# Nanobody mutations at the surface of a Bacillales Rieske domain

The target is a Rieske domain-containing protein from Bacillales.

Target sequence: MQEVVCQKDDLQPGEMMESTFGRHSIVVCRSSNGEYYAFMNRCIHQGAPLSKGKLCGAPEPTDNVGEYNFVKEGDILRCPWHGREFDITNKGCMLANEKLKLKDFKVMVEEDNVIVYK

Starting nanobody, numbered sequentially along the chain: QVQLQESGGGLVMTGGSLRLSCAVSGRTRGLNPAAWFRQAPGKEREFVSGMEWVKGRTYSADSVKDRFTISRDKTKNTVYLQMNSLKPEDTAVYYCAATRSVVFPDDWVEGSFEYWGQGTQVTVSS

Computed backbone of the complex, before any changes:
């Protein structure tokens, strides 16, 4: 099963949008390096709609008190209800616990179409 | 944000035609479905016709599905409603609506849409 879920230019790097795959609501993300990813549009915690969240970076502490570097900007999907964070470039694994992950889908780009496979 | 501006309303005789336009501007990337609603005096706002932005599937209320056609021009970010065989019952203010959320077939209702235009009056006389 395969389905066109958006066009390439529907998203800039660091953006995401809701779409459908069959009967499912999905979130389509474009990472900082321009690659496309798709996940079921529900957070593992209470099922929040991930498309209402944000693509952001991951904080990385420094040696200075109160100072943080942000890495992977645009590559971390933050859930809107409770702030759980998932790495879209790593199969949707949760930053705090990599045993937990979003349901991901295979994504291919053909011509101008972004296509999701079962 | 997203702004919607309707145009094309007016007075028309029974059996006539009108074409409504909805210009969509602002942060338009990631918008998904767009729809037309209408509200006659003393009635609730009701769904008329809607279109999925990506897949192009359309939905229409039974009362209009043989007479009204929704379409779009993606390059102009414009949604259209072609209204044919107009009846006095079609007299209403017509509103364009859009959202970033998916709308499933049973949810084409006012509450599913985030962005609304100001409306354009359509009056169908006998």
């Amino acid at each position: 099963m395969q389905e066109v879920v958006c066009q390439k230019d529907d998203l800039q790097p660091g953006e995401m949008m809701e779409s459908t795959f069959g009967r499912h609501s999905i979130v389509v993300c474009r990472s900082s390096n321009g690659e496309y990813y798709a996940f079921m549009n529900r957070c593992i915690h209470q099922g929040a709609p991930l498309s209402k969240g944000k693509l952001c970076g991951a904080p990385e502490p420094t040696d200075n008190v109160g100072e943080y570097n942000f890495v992977k900007e645009g590559d971390i999907l933050r859930c809107p209800w409770h702030g759980r964070e998932f790495d879209i470039t790593n199969k949707g694994c949760m930053l705090a616990n990599e045993k937990l992950k979003l349901k991901d889908f295979k994504v291919m780009v053909e011509e101008d179409n972004v296509i999701v496979y079962k | 944000q997203v702004q919607l501006q309707e145009s094309g309303g007016g007075l028309v005789m029974t059996g006539g035609s009108l074409r409504l336009s909805c210009a969509v501007s602002g942060r338009t990337r990631g918008l998904n479905p767009a729809a037309w609603f209408r509200q006659a005096p003393g009635k609730e706002r009701e769904f008329v016709s809607g279109m999925e932005w990506v897949k192009g599937r359309t939905y229409s209320a039974d009362s209009v599905k043989d007479r009204f056609t929704i379409s779009r021009d993606k390059t102009k970010n414009t949604v259209y409603l072609q209204m044919n065989s107009l009846k006095p019952e079609d007299t209403a203010v017509y509103y364009c609506a859009a959202t970033r959320s998916v709308v499933f077939p049973d949810d084409w209702v006012e509450g599913s849409f985030e962005y609304w235009g100001q409306g354009t009056q359509v009056t169908v006389s006998s």

All structures and changes in binding described here come from computation, not experiment.

## The CDR1 and CDR3 loops

The first design puts aspartate in place of the nanobody's Arg29 (CDR1) and tyrosine in place of Phe104 (CDR3). The starting nanobody cannot be placed reliably on the target, so its residues have no assignable contacts. The pair is predicted to weaken binding, and the start remains the running best. The variant has no dependable placement either, leaving the effects of the reversed charge and added hydroxyl unresolved.

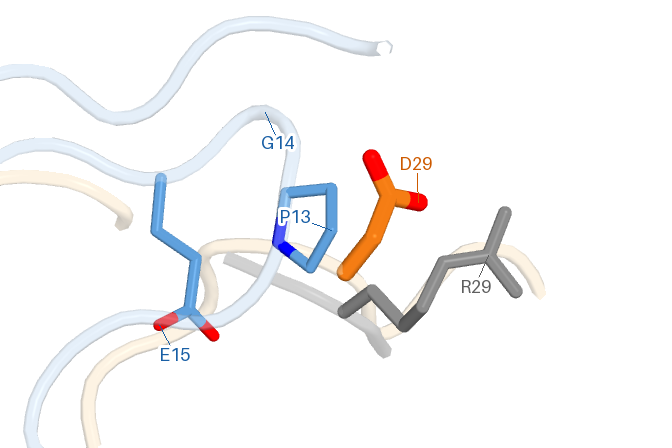
Aspartate in place of Arg29 near target Pro13, Gly14 and Glu15, in superposed binders with the old side chain gray, the new one orange and target residues blue. Here and below, any dashes link polar atoms that lie close in one sampled model; the text follows the consensus of the predictions, so the two can differ.

Serine in place of Ala34 (CDR1) comes with leucine in place of Val102 (CDR3), adding polarity to one loop and bulk to the other. This design is predicted to bind worse. Its position on the target is uncertain, so no contact explains the decline.

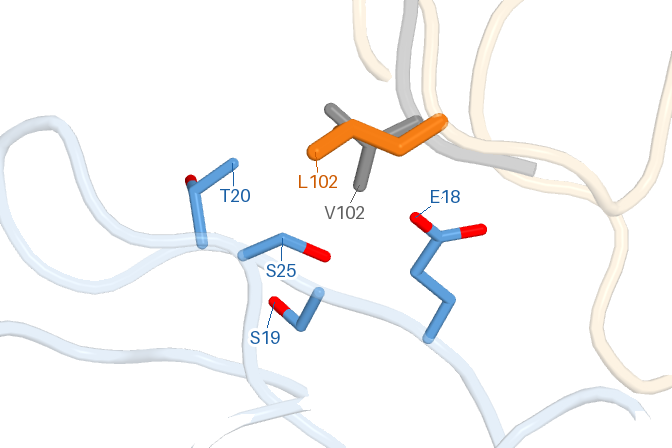
Leucine in place of Val102, with target Glu18, Ser19, Thr20 and Ser25.

Next, proline in place of Asn32 (CDR1) accompanies tyrosine in place of Phe104. The combination is predicted to be damaging, and the complex stays ill defined. Both tyrosine designs carry a second mutation, so tyrosine's own effect is unknown.

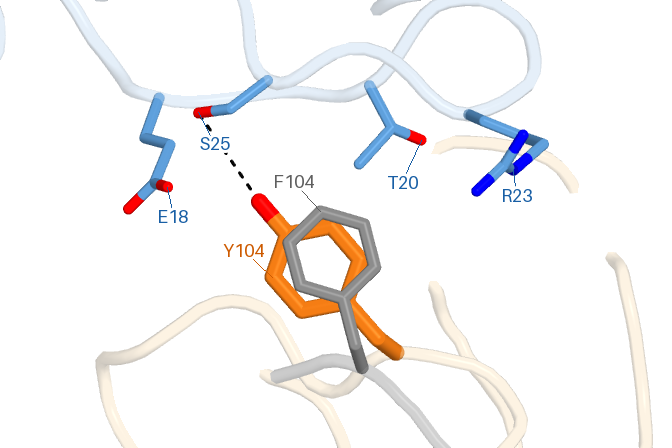
Tyrosine in place of Phe104, with target Glu18, Thr20, Arg23 and Ser25.

Tyrosine in place of Asn32 is paired with glycine in place of Ser101 (CDR3). Weaker binding is predicted. A larger ring in CDR1 and a more flexible CDR3 backbone yield no trustworthy arrangement to interpret.

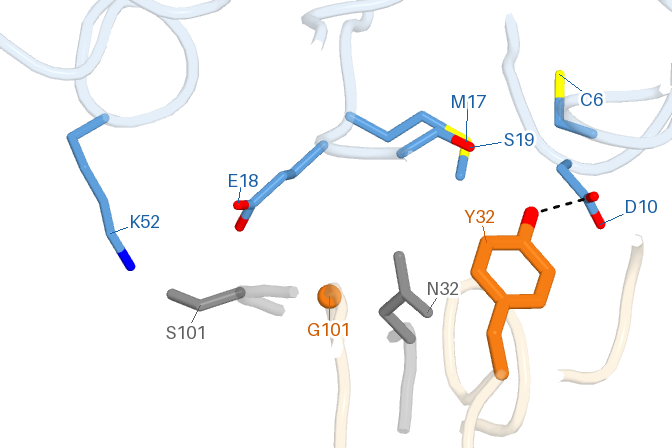
Tyrosine in place of Asn32 and glycine in place of Ser101, with target Asp10, Met17, Glu18 and Lys52.

Two small residues are enlarged, with tryptophan in place of Gly30 (CDR1) and arginine in place of Ser101. The design is predicted to bind worse than the start. Crowding is conceivable, but the model is too uncertain to show it.

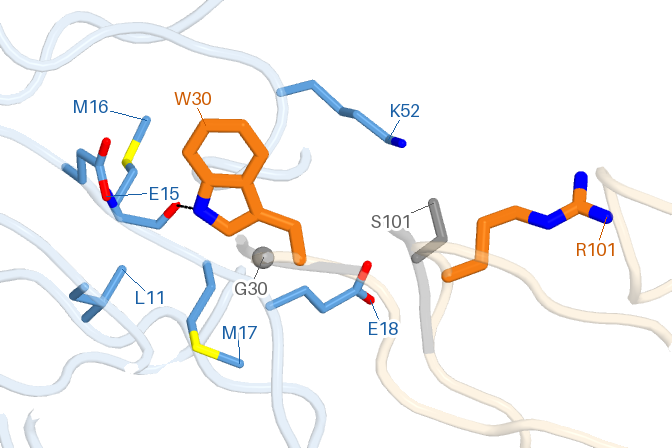
Tryptophan in place of Gly30 and arginine in place of Ser101, with target Glu15, Met17, Glu18 and Lys52.

Leucine in place of Phe104 keeps a hydrophobic side chain while removing the ring. On its own, this mutation is predicted to weaken binding. No clear binding mode emerges, although the result suggests that ring size or shape matters here.

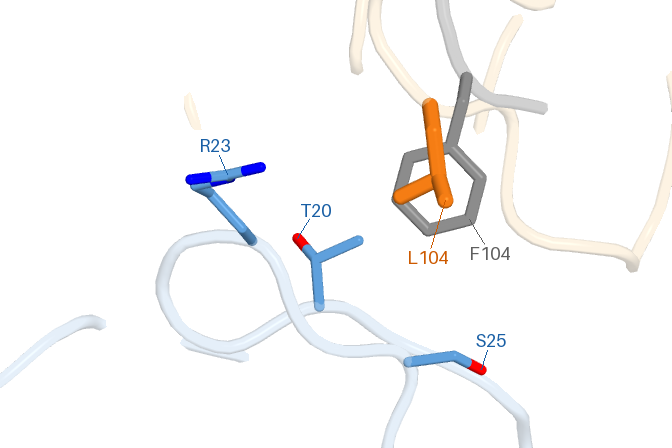
Leucine in place of Phe104, with target Thr20, Arg23 and Ser25.

Histidine in place of Val102 exchanges a compact hydrophobic group for a polar ring. It is predicted to be damaging. The nanobody's orientation remains unsettled, so the cause cannot be traced to a contact.

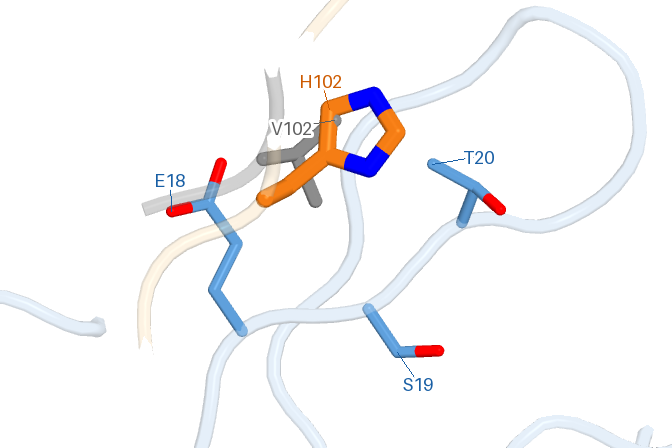
Histidine in place of Val102, with target Glu18, Ser19 and Thr20.

Serine in place of Gly30 is combined with leucine in place of Phe104. Binding is predicted to be worse, again without a reliable placement. Serine evidently does not make up for the leucine.

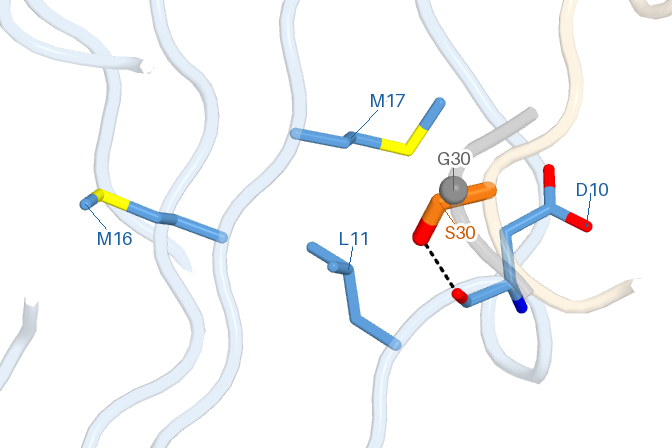
Serine in place of Gly30, with target Asp10, Leu11, Met16 and Met17.

Glutamine in place of Gly30 is combined with tryptophan in place of Phe104. The pair is predicted to strengthen binding, and this design becomes the running best, with both mutations carried forward. The complex is now well defined. The nanobody's Gln30 hydrogen-bonds to the backbone of target Asp10 and rests against target Met17, while Trp104 lies across target Thr20, Arg23, His24 and Ser25. A broad indole ring plausibly covers this patch better than phenylalanine or leucine can, but the design does not separate the two contributions.

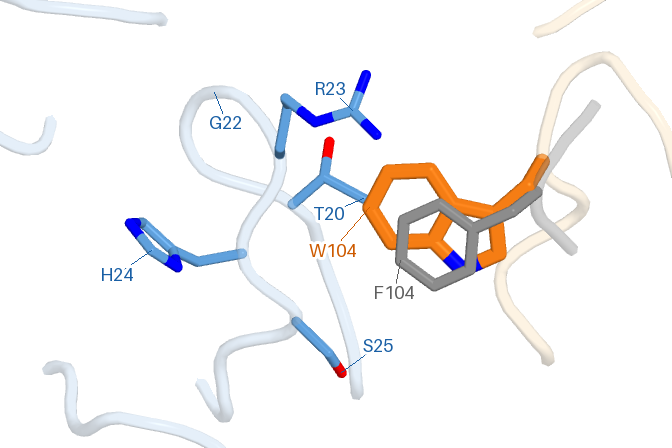
Tryptophan in place of Phe104, with target Thr20, Arg23, His24 and Ser25.

## The target surface from Asp10 to Thr20

Proline goes in place of the nanobody's Ser101, which only grazes target Glu18. The mutation is predicted to weaken binding severely, and the defined placement is lost. So light a contact hardly explains this. More likely, proline's constrained backbone distorts CDR3 just ahead of Val102 and Trp104, both of which lie against the target.

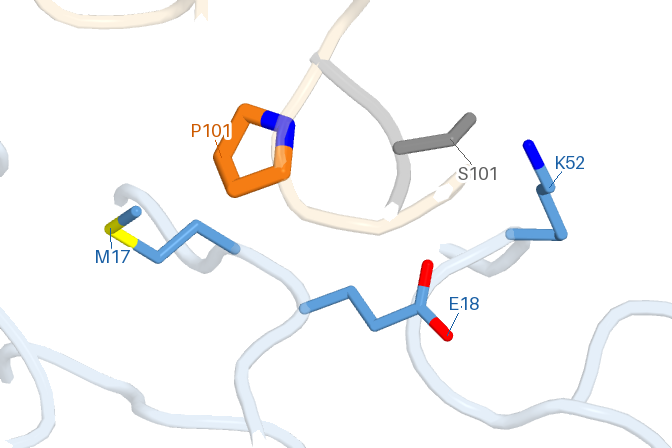
Proline in place of Ser101 in superposed binders, with target Met17, Glu18 and Lys52.

Glycine in place of Gln30 joins proline in place of Ser101, removing the side chain that meets target Asp10 and Met17 as well as the serine beside target Glu18. The design is predicted to bind far worse than the running best and cannot be positioned with confidence. Proline alone does the same, so little is learned about glycine.

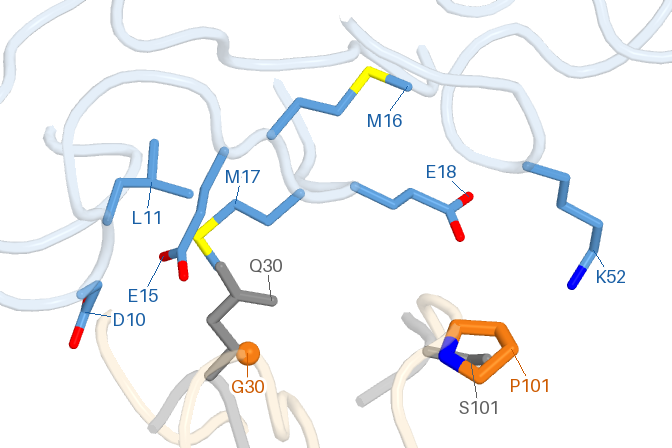
Glycine in place of Gln30 and proline in place of Ser101, with target Asp10, Met17, Glu18 and Lys52.

Proline in place of Ser101 is next paired with glycine in place of Asp106, a CDR3 residue with no persistent target contact. This is predicted to be highly damaging, and the complex is again unresolved. Any flexibility added further along the loop appears unable to offset the proline.

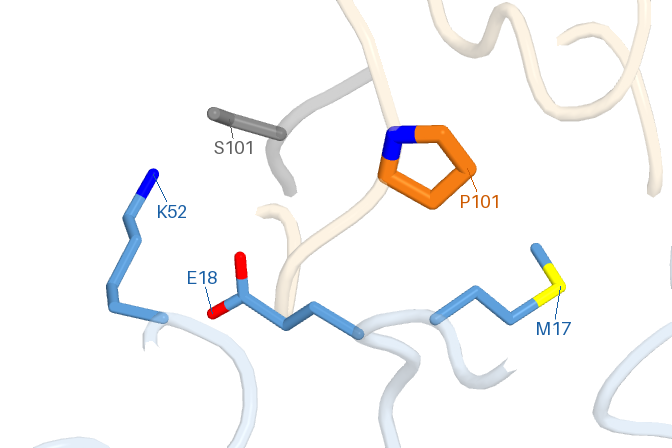
Proline in place of Ser101, from the design with Gly106, in superposed binders with target Met17, Glu18 and Lys52.

Another design has proline in place of Arg29 and threonine in place of Val102. In the running best, Arg29 leans on target Asp10 and forms a salt bridge with target Glu15, while Val102 sits against target Glu18, Ser19 and Thr20. Much weaker binding is predicted, and no dependable placement survives. Proline removes a charge that suits the acidic patch and restricts CDR1, and threonine puts a hydroxyl on a packing surface. Either or both could be responsible.

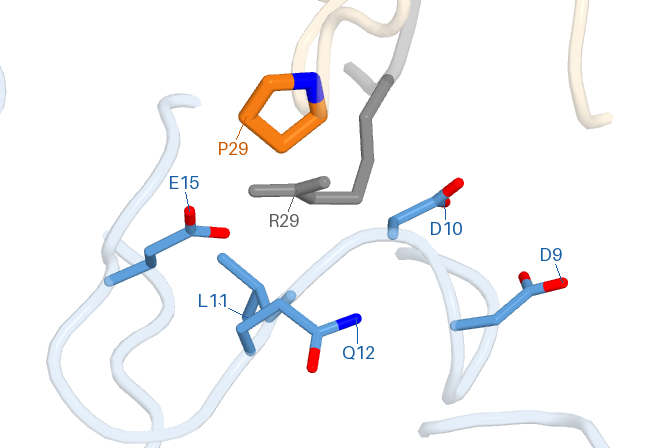
Proline in place of Arg29 in superposed binders, with target Asp9, Asp10, Gln12 and Glu15.

## CDR2, CDR1 and the target's N-terminal region

Tyrosine in place of Arg29 comes with histidine in place of Arg57 (CDR2). The two arginines form salt bridges with target Glu15 and Glu3, respectively. The mutations are predicted to be tolerated, with about the same binding, and the running best is unchanged.

Tyr29 rests on target Glu15, His57 makes no lasting contact, and Gln30 loses its hydrogen bond to the target's Asp10 backbone. Elsewhere, the nanobody's Val54 meets target Val5, its framework Lys74 forms a salt bridge with target Asp10, and its Ser101 hydrogen-bonds to target Lys52. These gains may balance the losses, suggesting that neither arginine's salt bridge is indispensable.

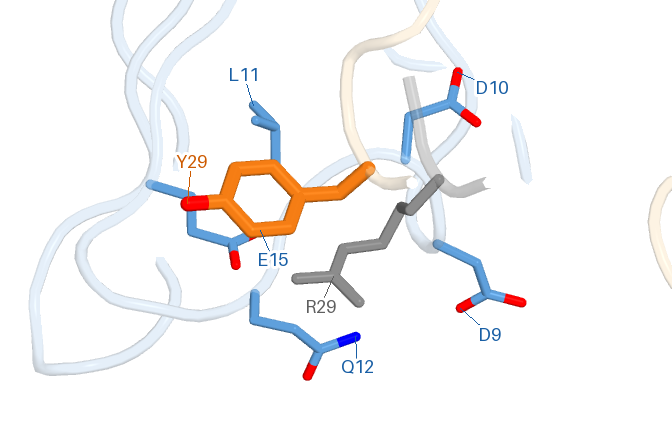
Tyrosine in place of Arg29, with target Asp9, Asp10, Gln12 and Glu15.

Phenylalanine goes in place of Trp53, a CDR2 residue without a stable target contact. This mutation is predicted to be advantageous and is carried into the new running best. Phe53 makes no steady contact either. However, the nanobody's Arg29 gains a hydrogen bond to the backbone of target Asp10, and its Lys55 trades a hydrogen bond to target Thr20 for one to the backbone of target Val4. The smaller ring may let the loops settle differently, though the contacts give no direct explanation.

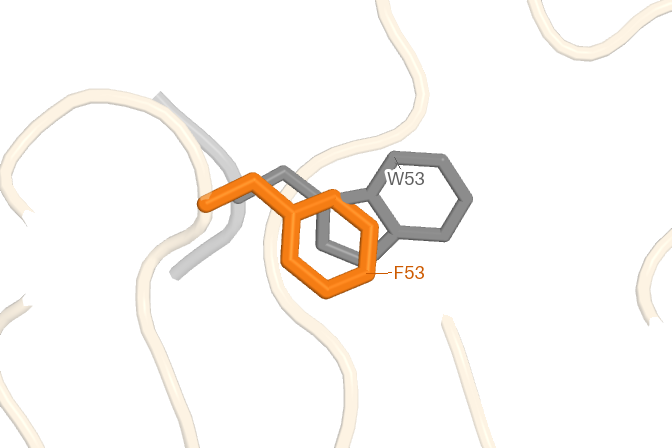
Phenylalanine in place of Trp53, with no target residue near enough to be drawn.

Glycine in place of Gln30 is combined with alanine in place of Pro33 (CDR1). Gln30 touches target Asp10 and Met17 and hydrogen-bonds to the Asp10 backbone, whereas Pro33 has no consistent contact. The design is predicted to bind far better and becomes the running best, keeping both mutations.

Gly30 makes a backbone-to-backbone hydrogen bond with target Asp10, and Ala33 still has no steady contact. The nanobody's Asn32 gains a hydrogen bond to the backbone of target Glu18. Arg29 moves from target Asp9 toward Gln12, giving up its bond to the Asp10 backbone, and Val54 shifts from target Val4 to Val5. Removing a side chain and a rigid proline may let CDR1 fit more closely, but neither mutation can be credited alone. With position 30 back to its starting glycine, the glutamine is evidently unnecessary in this setting.

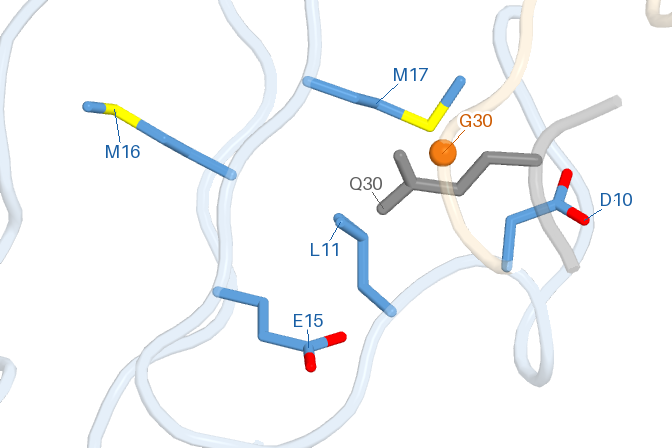
Glycine in place of Gln30, with target Asp10, Leu11, Glu15, Met16 and Met17.

Histidine in place of Arg29 is paired with leucine in place of Arg100 (CDR3). Arg29 lies against target Asp10 and Gln12 and forms a salt bridge with target Glu15, while Arg100 only brushes target Glu18. The pair is predicted to weaken binding and is not kept. His29 touches target Gln12 and Glu15 and hydrogen-bonds to the latter, and Leu100 remains in marginal contact with target Glu18. Losing positive charge near an acidic surface may be the cost. Since an earlier design tolerates Tyr29, however, the lost salt bridge need not be the whole cause.

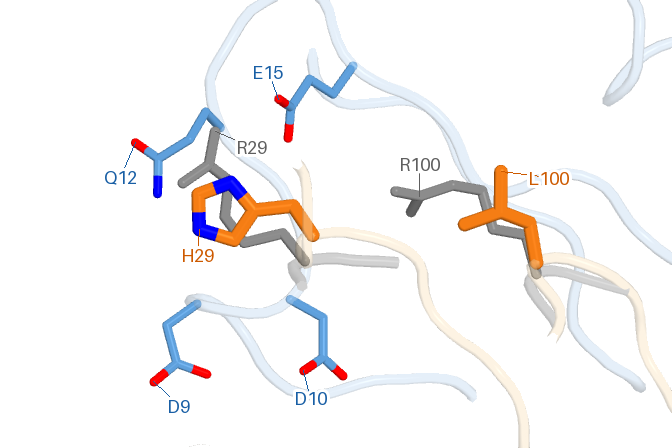
Histidine in place of Arg29 and leucine in place of Arg100, with target Asp9, Asp10, Gln12 and Glu15.

## The interface as a whole

The best design overall has alanine in place of Pro33, phenylalanine in place of Trp53 and tryptophan in place of Phe104. It is predicted to bind far better than the start, with a confidently modelled interface.

Final nanobody: QVQLQESGGGLVMTGGSLRLSCAVSGRTRGLNAAAWFRQAPGKEREFVSGMEFVKGRTYSADSVKDRFTISRDKTKNTVYLQMNSLKPEDTAVYYCAATRSVVWPDDWVEGSFEYWGQGTQVTVSS

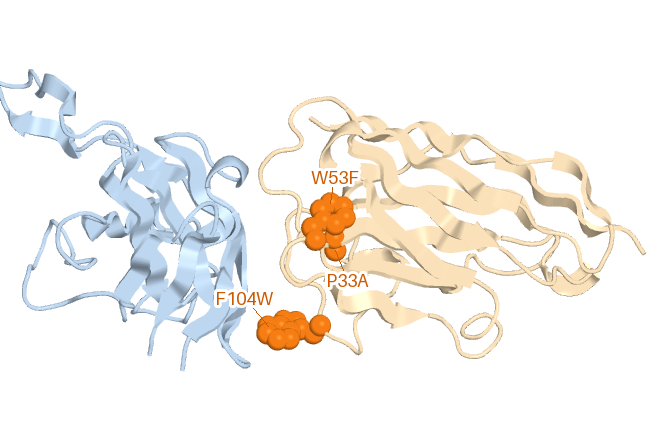
The final complex, with the target pale blue, the nanobody pale orange and side chains that differ from the start as orange spheres.

In CDR3, the predictions favor a large aromatic residue at 104, with tryptophan covering target Thr20 and Arg23 to Ser25. They also favor keeping the compact Val102, which lies along target Glu18 to Thr20 and hydrogen-bonds to Glu18 through its own backbone. The small, polar Ser101 hydrogen-bonds to target Lys52, which also forms a salt bridge with the nanobody's Glu114.

The target's acidic residues are met by positive side chains in the model: nanobody Arg29 pairs with Glu15, Lys55 with Glu3, and Lys74 with Asp9 and Asp10. Lys55 also hydrogen-bonds to target Thr20, and the neighboring Val54 supplies hydrophobic contact with target Val5 and Cys6. The lysines and Val54 are never mutated, so their importance rests on the model alone. In CDR1, the predictions favor Gly30 together with Ala33, with Gly30 and Asn32 bonding to the target backbone at Asp10 and Glu18. Just outside the interface, they favor phenylalanine over tryptophan at 53.

Above all, the predictions argue against proline at 101. Pro29 with Thr102 is also predicted to be very damaging, and His29 with Leu100 less so. Leucine at 104 and histidine at 102 are disfavored too, although that evidence comes from designs with no reliable placement.